User: How can a binder grip an exposed strand edge, where backbone groups need hydrogen-bond partners and charged side chains sit among nonpolar ones? The target is a FecR domain-containing protein from Hyphomicrobiales, and the binder is a nanobody.

Target: MPNRTWITRFVVDRRGFFYAAIGAILPALKIRPASAAEEVGSVQEVKGDAFAEAEGRRRNLQRSAPLFLKDIVATGPDARLVLHLGSATTLQLGSSARLTIDRFLVNVGGDITLQSGPILFDRSEDAAPVDMQFHGSFGLIAVRGTRFFAGPSAGVFGVFVARGAVTVSAAGTEVVVRAGEGTNIPLMGGAPSAPTPWGAERIRNAMQSVQ

Starting nanobody: QVQLVESGGGLVQAGGSLRLSCAASGRTDSISIMGWYRQAPGKQRELVAAILGSNSIYYGDFVKGRFTISRGNAKNTVYLQMNSLSVEDTAVYYCAAKEGRPRQVKLSDESAYDYWGQGTQVTVSS

A model of the two together, with the target as the first chain:
Amino acid sequence: MPNRTWITRFVVDRRGFFYAAIGAILPALKIRPASAAEEVGSVQEVKGDAFAEAEGRRRNLQRSAPLFLKDIVATGPDARLVLHLGSATTLQLGSSARLTIDRFLVNVGGDITLQSGPILFDRSEDAAPVDMQFHGSFGLIAVRGTRFFAGPSAGVFGVFVARGAVTVSAAGTEVVVRAGEGTNIPLMGGAPSAPTPWGAERIRNAMQSVQ
Amino acid sequence: QVQLVESGGGLVQAGGSLRLSCAASGRTDSISIMGWYRQAPGKQRELVAAILGSNSIYYGDFVKGRFTISRGNAKNTVYLQMNSLSVEDTAVYYCAAKEGRPRQVKLSDESAYDYWGQGTQVTVSS
């Protein structure tokens, strides 16, 4: 059974009734409207191929394109993508990244399924922190108002914190990663290592992978 | 200064279900992790499930989706819903709790926990 800490729910916010009208022999079918896709942000910048997928349909992402709740966002092998979520959150995706925006409420936070990185999350220092959770085969990253990197680094899955702190939980181990530190998950599904400072070269390589 | 009291154990037929409860009392405001361990006769104590203050949940590999840990409304109580029980699940089940927020914790490490209950027996008959 997959370990899920959040229950994703669609709330039906609108209701509609339609009658098949004049001349129709059949009574109108009562149809409850599905929850409308909620706009949660937009594309700030894109290099190379990037796209979003929702309800089985793909759309190419260009500068200013809207992003919606439940979008699966992905980048090609040479791509760079910068997203705005709400007014104060930036999410950068490097090459061959893939994530799903499962839930996002402006100024509250949300949930993202990170299928593959690299990514860089940043919440503006001028804004109130939000509570975000990132789920994936690596486990869970819980954040509140941070700047952090997650993805391939030095041959493993790495999580590095530039500002603030994050909690990384996997394989029955939990660590708190503070600014200037990173943790490694060398085996998919394995435990995060004790946090240690990352060297300048590793930090530079991680940031270059998303910028 | 924290006491943990388990309840809900007993005898059940294979394939059946039981729900265990663990109530924490005393100075519980700093409890960050609660969980369940079990110990079968002649075996080492092993982690069944743990729930953290972040509500992150971890299960032992042998659980295989059969058990569910949850937290009560007051966060002083945890439950373990055990379904599809087999004879191999026969053990004493212990509630455990950890005070504080350490920089690193391994949930399967018994020494990580500050408080333990006295245990409740679960016996599964064929």

Reply: In the starting model, the binder's CDR3 loop pairs with that edge, backbone to backbone: R103, V105 and L107 meet target V176, E174 and G172, respectively. CDR2 rests alongside. Numbering runs sequentially along each chain, without an antibody scheme. All structures and binding outcomes here are computed, not measured.

User: Do Y58T and R101N strengthen the nanobody's binding?

Reply: No, predicted binding gets weaker. Y58 in CDR2 rests on target A171 and G172, while R101 in CDR3 grazes target T167. Threonine may cover that loop less well than a ring, but the variant has no reliable pose to confirm this. The start remains the working design.

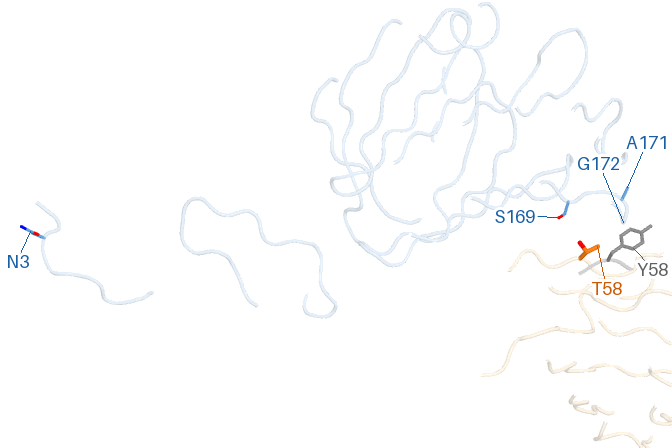
Y58T near target S169, A171 and G172, with the old side chain gray, the new one orange and target residues blue. Only one of the repeated predictions is pictured each time, with dashes for its possible hydrogen bonds; the text goes by what most predictions agree on, which may be fewer bonds.

User: Do R103T, K106P, L107F and S108T give better affinity than the working design has?

Reply: No, far poorer predicted affinity. These CDR3 substitutions remove R103's salt bridge to target E181 and put proline, which lacks a backbone NH, within the pairing stretch. Either could hurt, though the new contacts are uncertain.

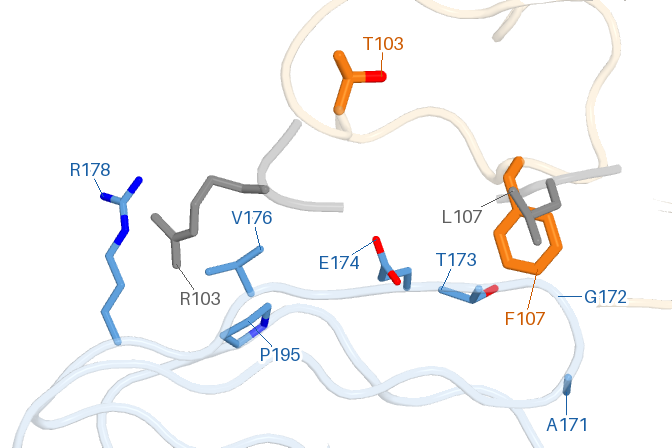
R103T and L107F, laid onto the earlier pose beside target G172, V176 and R178.

User: Is the variant with S30R, Y58F, K106F and S108R better, worse or a tie?

Reply: Worse, by a wide predicted margin. S30 in CDR1 has no steady contact, K106 and S108 only brush target G172, and Y58F removes just a hydroxyl. Those contacts don't explain the drop, and the variant cannot be placed reliably.

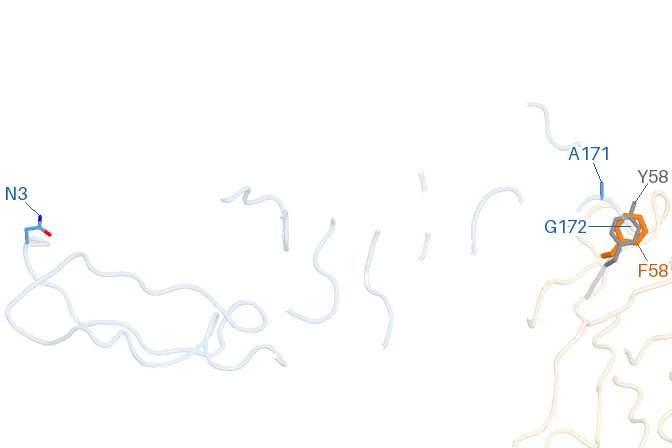
Y58F beside target N3, A171 and G172.

User: Do S56A, Y58T, R103W and Q104G make it bind better?

Reply: No, it is predicted to bind far worse, with no dependable pose. Tryptophan cannot replace R103's salt bridge, and glycine removes the side chain lying against target V175 and A194. The CDR2 substitutions may contribute too.

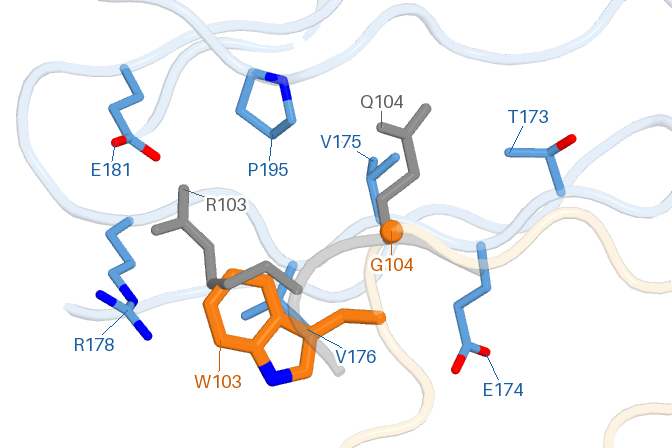
R103W and Q104G, overlaid on the earlier pose with target V175, V176, R178 and E181.

User: Would L52F with S56P bind weaker or stronger than the working design?

Reply: Much weaker, the prediction suggests. In CDR2, L52 lies against target E174 and S56 skims target S169. No clear pose emerges, but a bulky ring could crowd the glutamate, and proline could distort the loop.

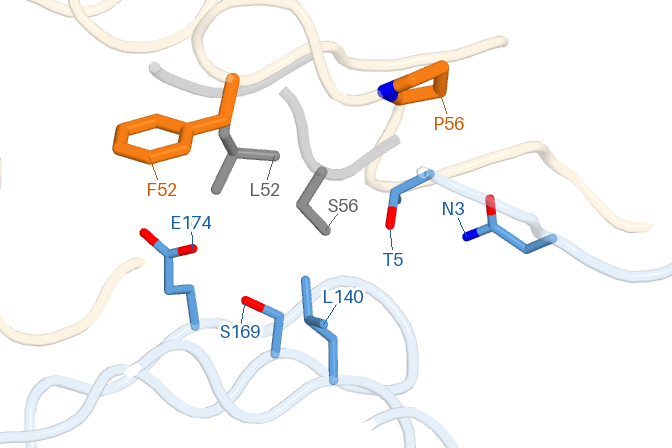
L52F and S56P, laid onto the earlier pose near target L140, S169 and E174.

User: What's the binding outcome of L52T?

Reply: A large predicted improvement. Leucine offers target E174 only hydrocarbon, whereas threonine keeps the contact and adds a hydrogen bond, and the pose shifts. A small hydroxyl-bearing side chain probably suits the carboxylate better. This substitution comes alone, so it earns the credit, and it enters the working design.

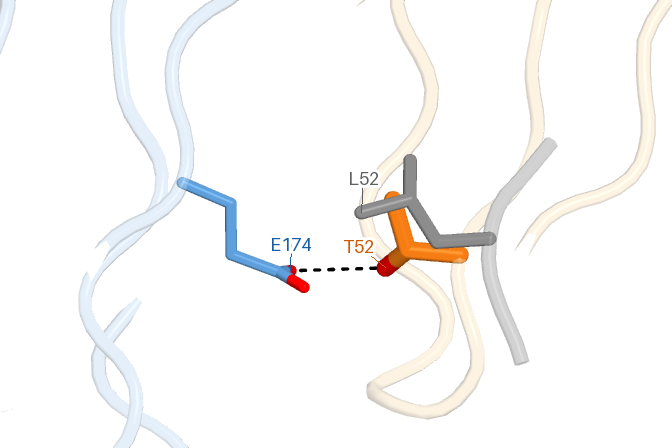
L52T beside target E174.

User: Does L107E strengthen binding?

Reply: No, modelled binding gets much weaker. L107 rests on target G172 and pairs with its backbone. The new arrangement is unresolved, but glycine offers a charge no compensation, and nearby target E174 may repel another carboxylate.

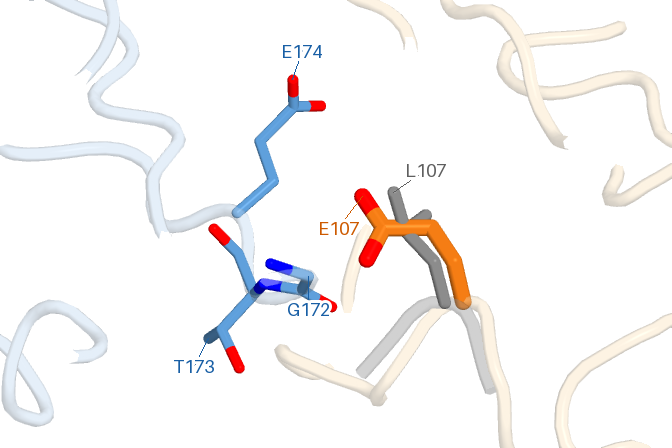
L107E, overlaid on the earlier pose with target G172, T173 and E174.

User: Do R101H and L107N give better affinity?

Reply: No, computed affinity is far poorer, and the pose is uncertain. In the working design, R101 now hydrogen-bonds to target T167, which histidine may not reach. Asparagine also makes binder position 107 polar, as glutamate does, but the two substitutions cannot be separated.

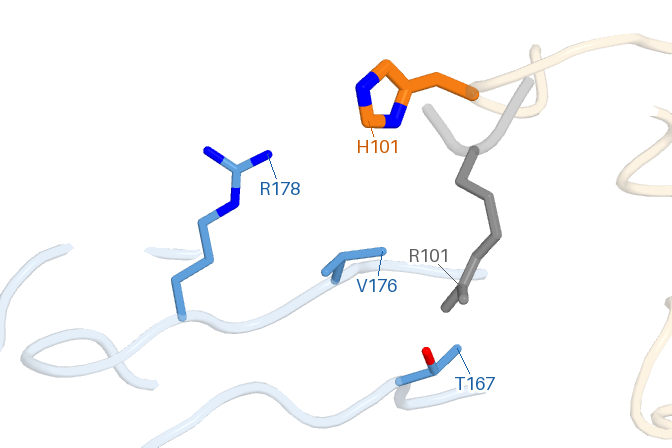
R101H, laid onto the earlier pose near target T167, V176 and R178.

User: How would you tag N55G with S56G: better, worse or tie?

Reply: Better, as predicted. Binder position 55 grazes target Q133 and L140 before and after. Position 56 stays close to target L140 and S169 but loses a faint touch on E174. These contacts don't explain the gain; perhaps glycines let the CDR2 turn bend with less strain. Both join T52 in the working design.

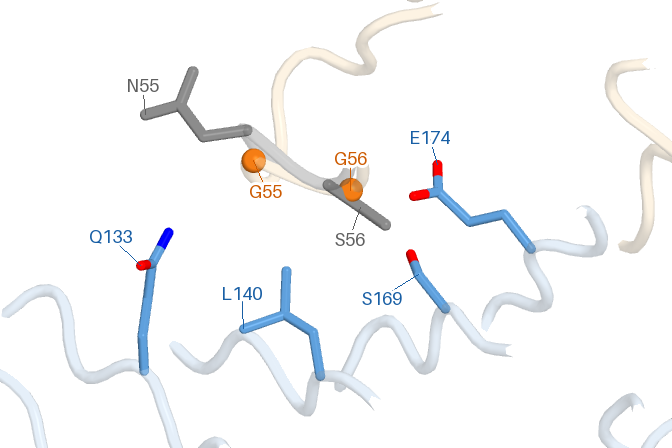
N55G and S56G near target Q133, L140, S169 and E174.

User: Do G56I, R103G, Q104H and K106R make it bind better?

Reply: No, it is expected to bind far worse. Glycine gives up R103's salt bridge to target E181 and its packing against target R178, and may loosen the paired strand. Isoleucine adds bulk to the CDR2 turn. Without a trustworthy pose, no single substitution takes the blame.

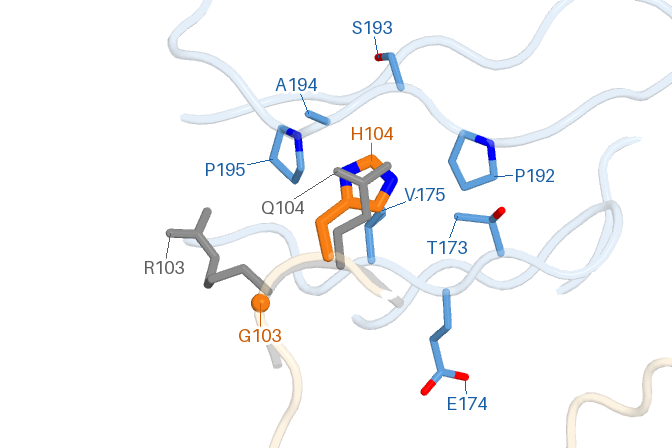
R103G and Q104H, overlaid on the earlier pose with target V175, A194 and P195.

User: Would P102W with Q104M bind weaker or stronger?

Reply: Much weaker, by prediction, with no settled placement. P102 only brushes target V176, but its rigidity may shape CDR3. Methionine removes Q104's polar tip near target V175 and A194. Either change could be responsible.

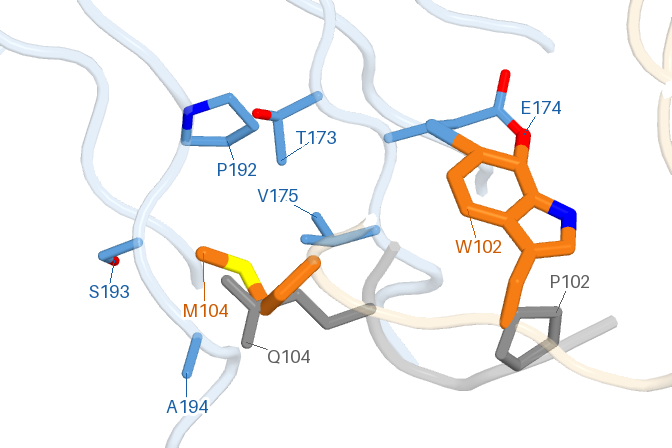
P102W and Q104M near target T173, V175 and A194.

User: What's the outcome of S54Y, G55F, R101E and V105L?

Reply: A large reduction in predicted binding. S54 in CDR2 sits against target T167, hydrogen-bonds to target E174 and makes a backbone hydrogen bond to target Q133. Aromatic rings at 54 and 55 may not fit there, and R101E reverses a charge beside T167. The resulting contacts are unclear.

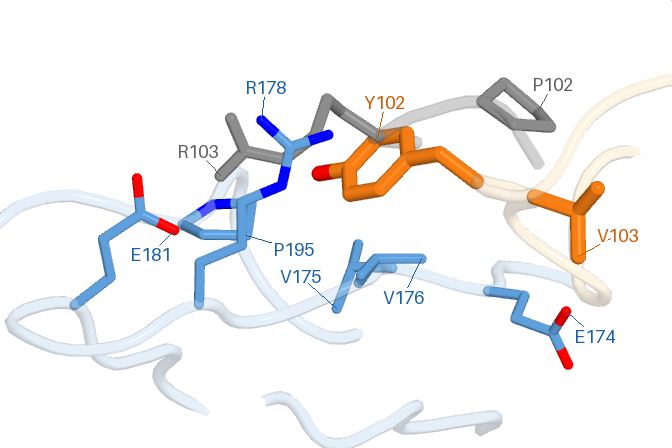
R103V and P102Y, laid onto the earlier pose near target V176, R178 and E181.

User: That covers S54Y, G55F, R101E and V105L; what about Y58N, P102Y, R103V and L107K, which precede them in the series?

Reply: Their predicted binding is also far weaker than the working design's, with no reliable pose. They remove the ring beside target A171, the salt bridge to target E181 and the leucine on target G172, all plausible costs. Neither this variant nor the one containing S54Y and G55F is carried forward.

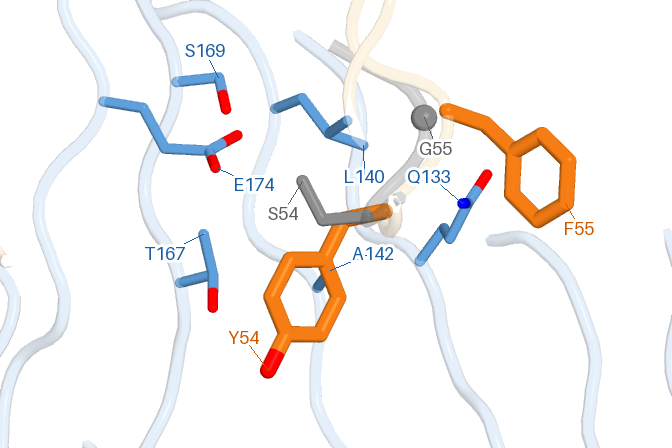
S54Y and G55F, overlaid on the earlier pose with target Q133, T167 and E174.

User: Do S32Y, Y58H, R101V and Q104R give better affinity?

Reply: Yes, better predicted affinity. S32 in CDR1 has no steady contact, but tyrosine reaches target E174, lying against it and hydrogen-bonding to it. H58 keeps a ring on target A171 and G172 and adds a hydrogen bond to the G172 backbone. The longer R104 retains target V175 and A194 and also covers T173. V101 gives up the bond to target T167 and merely grazes V176. The gains apparently outweigh that loss, though none is isolated. All four enter the working design.

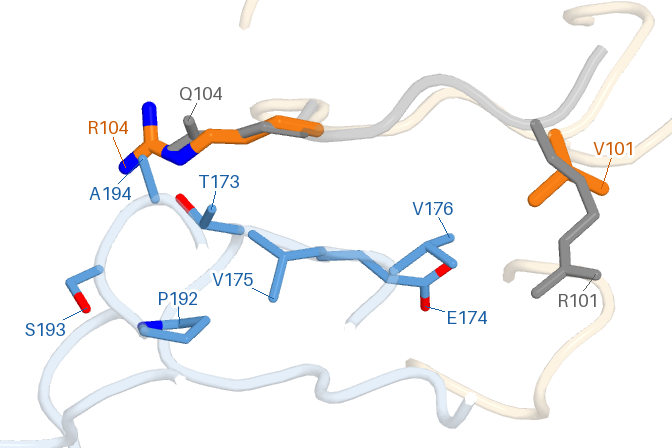
Q104R and R101V near target T173, V175, V176 and A194.

User: Is the variant with Y32D, S54N, G55A and R103E better, worse or a tie?

Reply: Far worse in the predictions. D32 puts negative charge beside target E174, and N54 loses serine's hydrogen bond to it. E103 still pairs with the backbone of target V176 but now faces target E181 with a like charge. H58's bond to target G172 also disappears. Repulsion probably contributes to the drop.

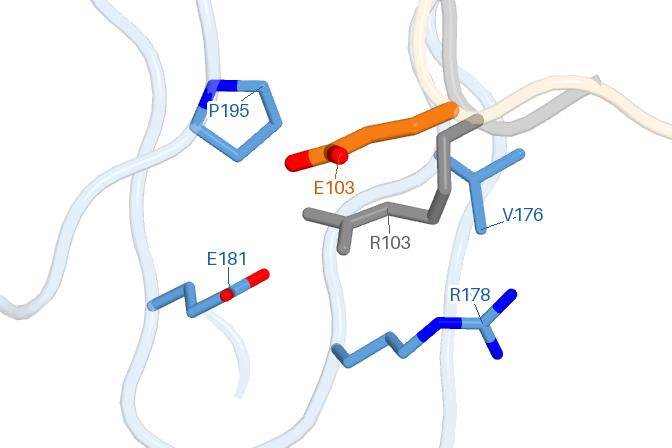
R103E beside target V176, R178, E181 and P195.

User: Do G56T and V101Y make it bind better?

Reply: No, modelled binding is far worse. T56 gains hydrogen bonds to target S169 and E174, but Y101 finds no steady contact and H58 loses its bond to target G172. Threonine may strain the CDR2 turn, though tyrosine could also be responsible. Added hydrogen bonds do not guarantee a gain.

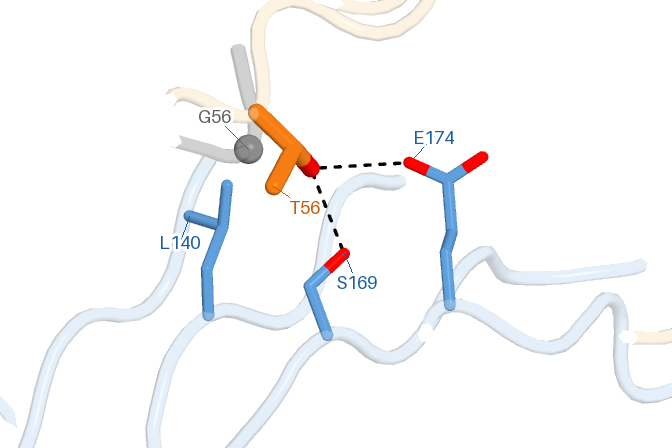
G56T near target L140, S169 and E174.

User: Which design ranks best overall?

Reply: The one carrying S32Y, L52T, N55G, S56G, Y58H, R101V and Q104R. It is predicted to bind far better than the start, with a confidently modelled interface.

Its sequence: QVQLVESGGGLVQAGGSLRLSCAASGRTDSIYIMGWYRQAPGKQRELVAAITGSGGIHYGDFVKGRFTISRGNAKNTVYLQMNSLSVEDTAVYYCAAKEGVPRRVKLSDESAYDYWGQGTQVTVSS

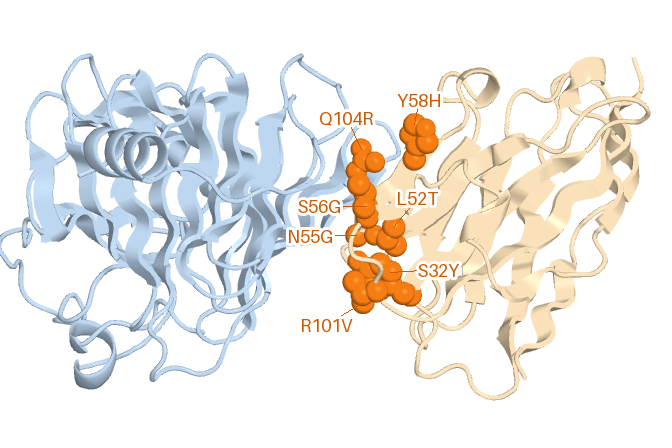
The whole final complex, with the target pale blue, the binder pale orange and side chains that differ from the start as orange spheres.

User: What does this target want from a binder?

Reply: The predictions favor a CDR3 that pairs with the target's strand edge through binder positions 103, 105 and 107. Arginine at 103 complements target E181, leucine at 107 covers target G172, and a long, polar-tipped side chain at 104 lies across target V175 and A194.

They also favor hydrogen-bond donors around target E174: the binder's Y32, S54 and, with the clearest evidence, T52. Glycines at 55 and 56 and a hydrogen-bonding ring at 58 appear to suit CDR2, though they are judged only in combination.

They disfavor glutamate at 107. Less directly, they argue against acidic residues facing target E174 or E181, replacing R103, and adding bulk to the CDR2 turn.